Fitting a nanobody to a DUF2116 family Zn-ribbon protein

Let's start with a tryptophan, the only one in our target, a DUF2116 family Zn-ribbon domain-containing protein from Bacteroidota. It sits on a strand in our binding site, among other hydrophobic side chains and several charged ones. Every structure and binding effect here comes from computation, and none from measurement.

Here is the target: MEKKTCLNCGAPVQGRADKKFCDDQCRNNYNYKQYADNSNFMRRINHRLKKNRNILESLIPSGEDMTKTPKDRLMREGFDFVYFTHTYETKKGAVYHFCYDYGYLALEGDWYLIVKRKES

And here is the starting nanobody: QVQLVESGGGLVQPGGSLRLSCAASGITFDIYLVGWYRQAPGKQRELVARSPDDEFTFYADSVKGRFTISRDNDKSTVYLQMNSLKPEDTAVYYCNIDYFDRSSNTYKDSWGQGTQVTVSS

Here is the predicted structure of the unmutated complex.
Amino acid sequence: MEKKTCLNCGAPVQGRADKKFCDDQCRNNYNYKQYADNSNFMRRINHRLKKNRNILESLIPSGEDMTKTPKDRLMREGFDFVYFTHTYETKKGAVYHFCYDYGYLALEGDWYLIVKRKES
Amino acid sequence: QVQLVESGGGLVQPGGSLRLSCAASGITFDIYLVGWYRQAPGKQRELVARSPDDEFTFYADSVKGRFTISRDNDKSTVYLQMNSLKPEDTAVYYCNIDYFDRSSNTYKDSWGQGTQVTVSS
């Protein structure tokens, strides 16, 4: 006796081997949950990216477009180095990491250069 | 110890050009940030240009499109090309270099003595 269960509610499902849901209501609910879970995941990632961007912005003095800061200062602000949107490599090989419009570049001695991207 | 000497200032007519130089001694190739600042009489010193490298530069709005910062690491020299000069560009210009001091594990500033630029007819 083959025992298969509904992917949505876990109840026994009878019928063809490719039947995955008890009915259309269970299938629709399952599909809704999957979209909601994906949206929550992306929202959490974007929240971390936005937090990083806001930390970088907060470190640049008003009226300035860059600053230097030690890594420990970034860590104390809660900066998460895992989350960045993209990189930019200069012709001389320096690699900036960006959280949207703000970037950081590792310097000697566990320091970082923080920059604001120029508008076009 | 790091020492900076500016040169290339002088008197020029409006619309003219000057090239400032800043010769550095006591440093290695690994100068991370170079900058030019200026101070007019009775005013606070202001940023003109700053660059960690030739590709990623920042300019004050008042000089964008007219001034260009550059460097020649082989000569340990920083430059400021100033074109289309205006009377409001009259100031003492200072170069600034940030460098990493391995003995203290910190970044330190070095400043030059300044060079006078005067733009008048």

Numbering is sequential along each chain, with no antibody scheme. Mutations are always in the binder, and each mutant is built on and compared with the parent sequence, our best design so far.

1. The model says D98T leaves the interface about as strong as before. In CDR3, D98 forms a salt bridge with target K68, and threonine gives up the charge but still rests against the lysine. Binder D54 also loses its bridge to target K92. Neither pairing seems essential here, and the parent sequence stands.

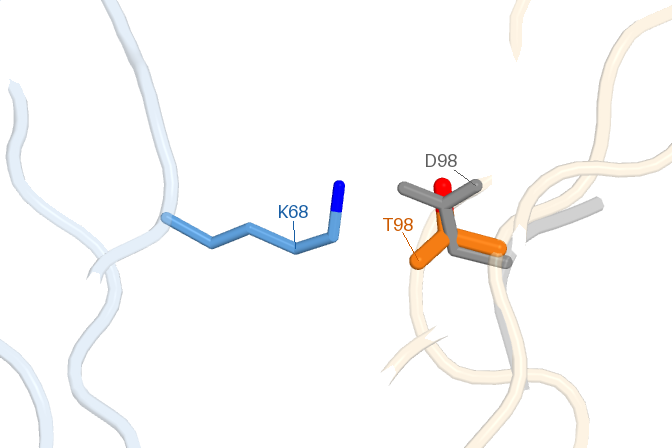
D98T beside target K68, with the old side chain gray, the new one orange and the target blue. The close-ups each come from a single predicted structure, whose polar contacts are dashed; some don't hold up in repeat predictions, and the text doesn't count them.

2. Honestly, the F58V mutant looks like an improvement in predicted binding. This CDR2 phenylalanine lies against target D65, while the smaller valine touches both D65 and M66. Binder L33 also reaches M66, and binder D53 pairs with target K92. Shedding the ring may let the binder settle closer. We carry F58V forward.

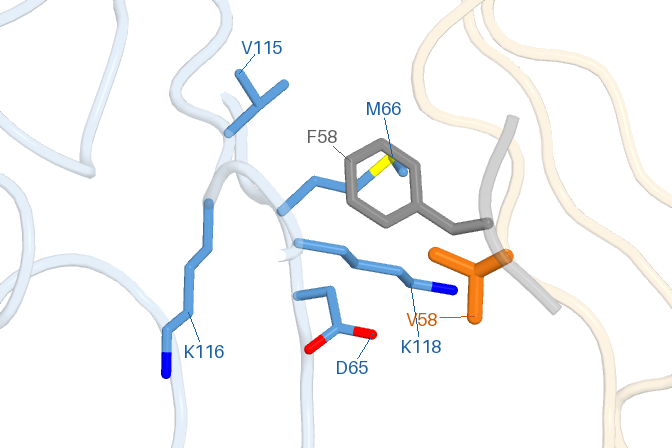
F58V with target D65, M66, V115, K116 and K118.

3. Against this target, R50L/V58P/F100Y is predicted to bind far worse than the parent sequence. The model cannot place it reliably, so we have no new contacts to read. Leucine removes a positive charge near target K68, which sounds helpful, but proline may distort the backbone beside target D65 and M66. We cannot separate the three effects.

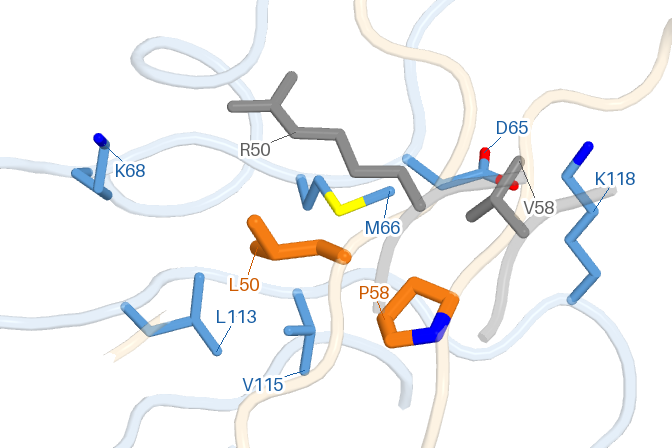
R50L and V58P, with target residues including D65, M66 and K68.

4. With E55D in place, the binder appears to match the parent sequence in the model. The shorter CDR2 acid still hydrogen-bonds to target Y88 and touches T90, so either length seems to serve. Binder D54 gains contact with T90, while binder L33 loses target M66. We keep glutamate.

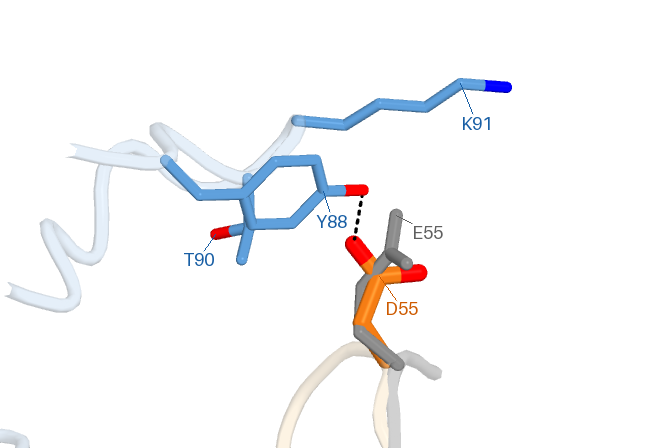
E55D with target Y88, T90 and K91.

5. The model says F100Y makes little difference to binding. Either ring at this CDR3 position lies against target E108 and G109, and binder N105 now touches G109 too. The added hydroxyl finds no hydrogen bond on the target, and the parent sequence is unchanged.

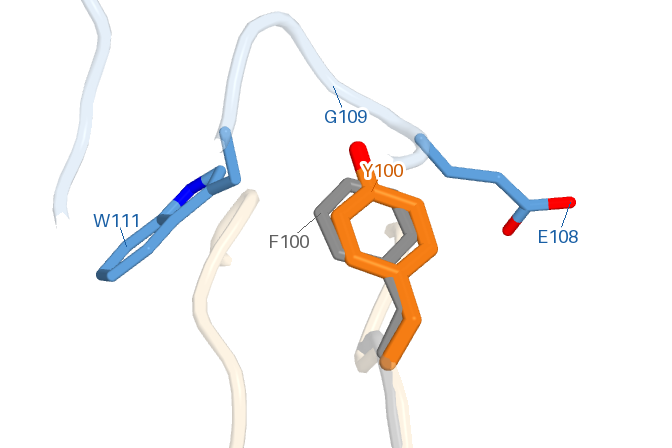
F100Y with target E108, G109 and W111.

6. Frankly, the D109N mutant looks like a step backward in predicted binding. Neither side chain at this CDR3 position keeps steady contact with the target, so any effect is presumably indirect. Binder D53 loses its bridge to target K92, and binder L33 picks up K68, but the link to the mutation is unclear. We set it aside.

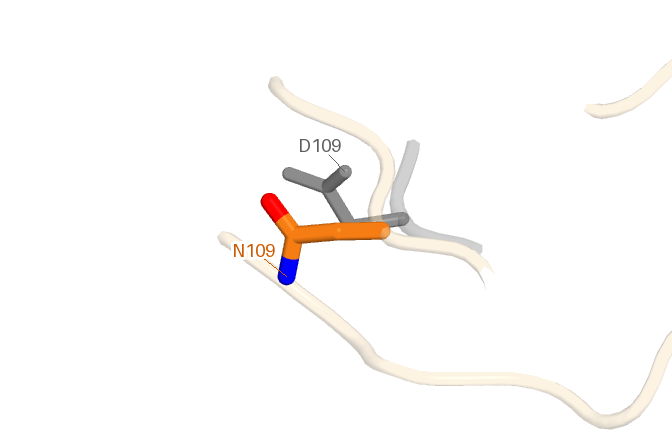
D109N, with no target residue close enough to draw.

7. As a partner for the target, R50M/E55N/T57Y is computed to be far worse than the parent sequence. No dependable bound structure emerges. CDR2 loses two charges, including the acid that bonds to target Y88, and gains a bulky ring where threonine only grazed target K118. Any of these could be responsible.

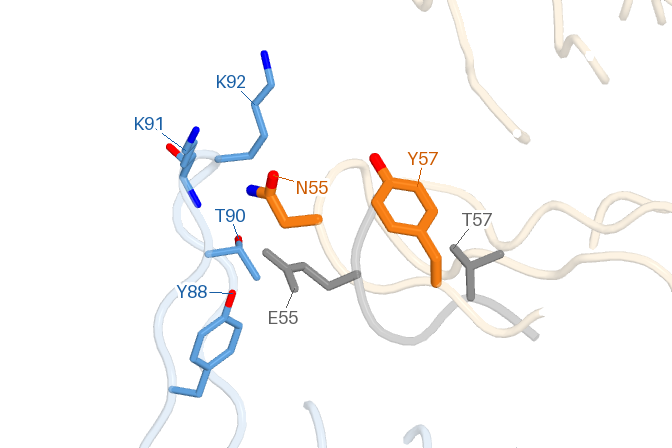
E55N and T57Y with target Y88, T90, K91 and K92.

8. With D53F/D98Q/F100G in place, the binder is predicted to fall far short of the parent sequence. Its position on the target becomes uncertain. The mutations remove the acids paired with target K92 and K68, along with the ring against E108 and G109. D98T suggested that the K68 bridge can be spared, but these combined losses may be too much.

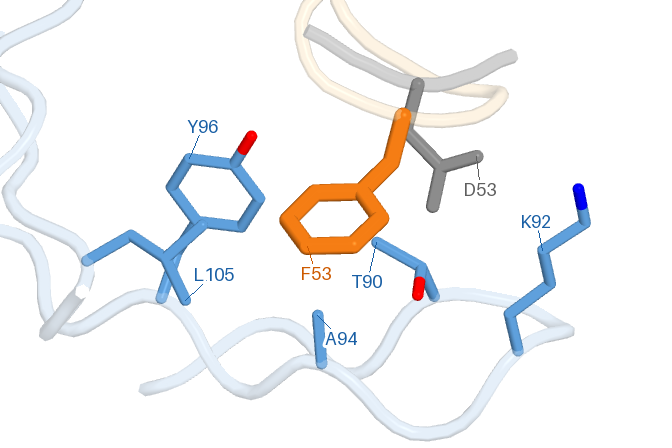
D53F with target T90, K92, A94, Y96 and L105.

9. The model says D98H/T106V/Y107S greatly weakens the interface. Again it finds no convincing placement. In the parent sequence, binder D98 pairs with target K68, T106 touches our tryptophan, W111, and Y107 spans K68, L107 and W111. Serine cannot cover that much surface, making it a plausible but unproven culprit.

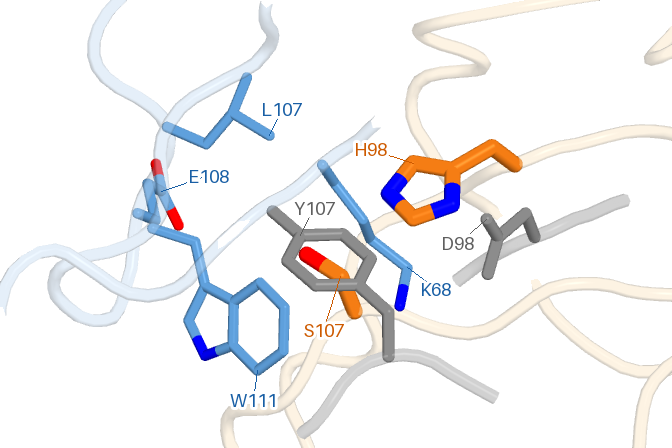
Y107S and D98H with target K68, L107, E108 and W111.

10. The Y32I mutant looks like a step forward in predicted binding. This CDR1 tyrosine has no lasting contact with the target, whereas isoleucine meets target L107, a natural hydrophobic partner. Binder E55 also gains a hydrogen bond to the backbone of target K91. Y32I joins the parent sequence.

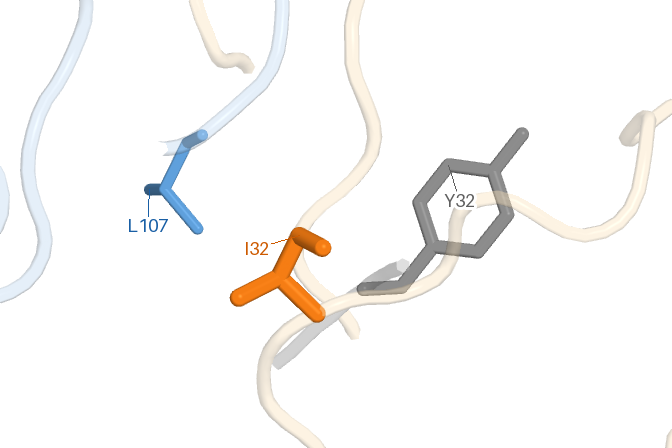
Y32I beside target L107.

11. Toward this target, V34A/E55D/D109N is predicted to be a better binder than the parent sequence. Binder positions 34 and 109 make no steady contact before or after. D55 keeps the bond to target Y88 and trades the K91 backbone for a salt bridge with K118, which binder F56 now touches too. Binder R50 leaves target K68, pairs with E64 and bonds to the M66 backbone, while CDR3 loses contacts at target G109 and W111. Earlier, E55D alone was neutral and D109N alone unfavorable, so context or V34A may matter. All three go forward.

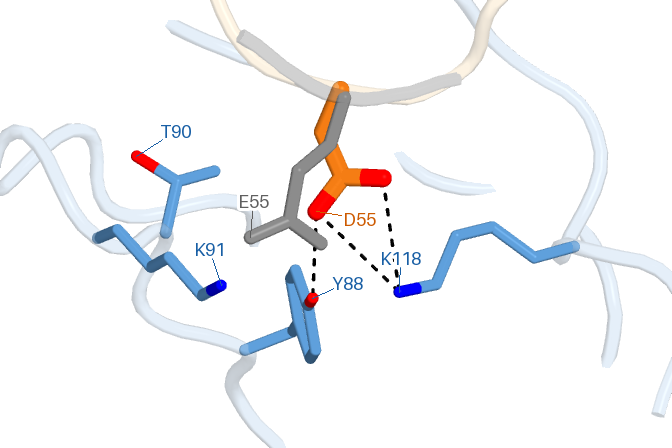
E55D with target Y88, T90, K91 and K118.

12. With L33F/R50Y/P52T in place, the binder appears to lag far behind the parent sequence in the model. It has no trustworthy bound arrangement. All three original residues touch target M66, and binder L33 and P52 also touch L113. Two new rings may crowd this patch, and tyrosine cannot replace the salt bridge to target E64.

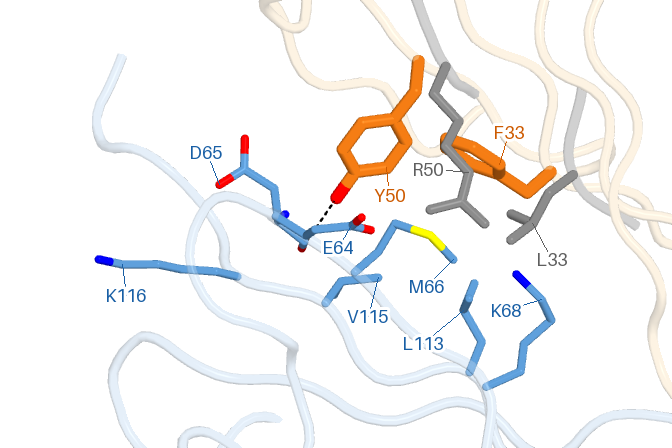
L33F and R50Y, with target residues including E64, M66 and L113.

13. The model says D53Y/R102K/Y107D sharply weakens the interface. Y53 touches target K92 without the old salt bridge, while K102 preserves the bridge to target E108. D107 pairs with target K68 and still touches W111, but loses the tyrosine's packing and backbone hydrogen bond at E108. Binder I32 and R50 also lose target L107 and M66, respectively. A new charge pair apparently cannot offset all that.

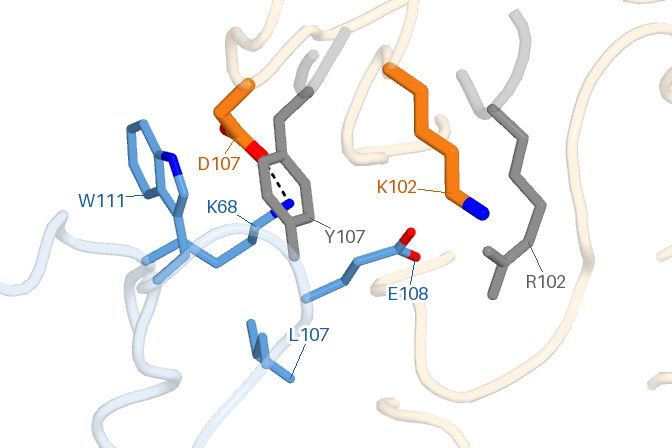
Y107D and R102K with target K68, L107, E108 and W111.

14. Honestly, the L33I/F56Y/V58T mutant looks like a large step backward in predicted binding. I33 keeps target L113 but swaps M66 for K68. Y56 retains the phenylalanine's neighbors, though its hydroxyl may suit that largely hydrophobic patch poorly. T58 hydrogen-bonds to target D65 but loses M66, and binder R50, D53 and D54 each lose a polar contact. Loosening around M66 could contribute, and we keep the parent sequence.

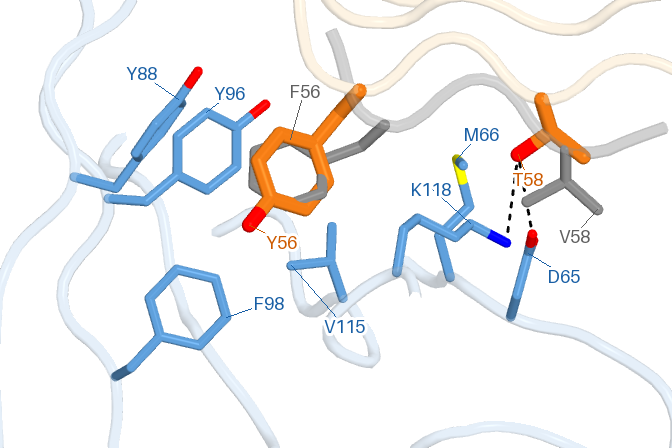
F56Y and V58T, with target residues including D65, M66, Y88, Y96 and F98.

15. Against the target, L33I/F100Y/N105G is predicted to bind better than the parent sequence. This time I33 adds target K68 while holding both M66 and L113. Y100 touches target E108 as phenylalanine did, and binder position 105 has no steady contact either way. The wider packing may help, but no mutation is isolated here. We keep all three.

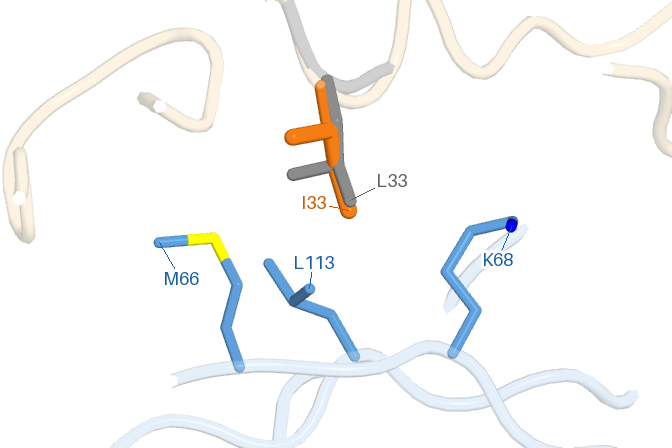
L33I with target M66, K68 and L113.

That gives us the best design overall, carrying Y32I/L33I/V34A/E55D/F58V/F100Y/N105G/D109N, with a confidently modelled interface and far better predicted binding than the start.

Its sequence is: QVQLVESGGGLVQPGGSLRLSCAASGITFDIIIAGWYRQAPGKQRELVARSPDDDFTVYADSVKGRFTISRDNDKSTVYLQMNSLKPEDTAVYYCNIDYYDRSSGTYKNSWGQGTQVTVSS

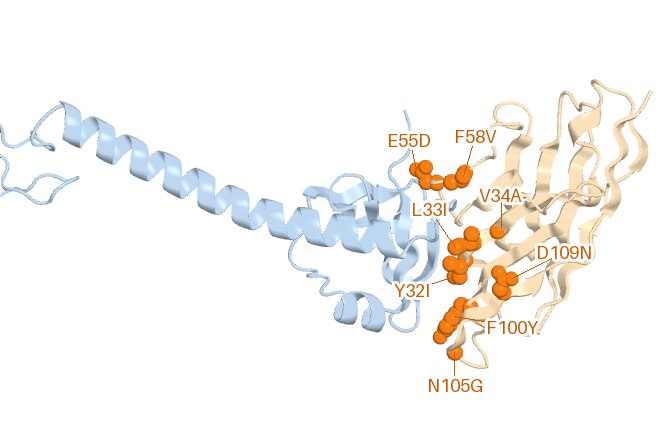
The final complex, with the target pale blue, the binder pale orange and the changed side chains as orange spheres.

So what does this target want? The predictions favor compact hydrophobic side chains at binder positions 32, 33, 52 and 58, covering target L107, M66 and L113. Valine at 58 and isoleucine at 32 have the clearest support, since each was tried alone. The favored design also keeps two rings: F56 against target Y88, Y96, F98 and V115, and Y107 across K68, L107, E108 and W111. Either phenylalanine or tyrosine serves at binder position 100.

Around that packing, the predictions favor matched polar partners: binder R50 for target E64, D53 for K92, D54 for T90, and D55 for Y88 and K118. Binder D98 pairs with K68, though threonine was tolerated there. They argue against crowding or uncovering target M66, shrinking binder Y107, or stripping charge from CDR2, with the caution that each warning comes from mutations tried together.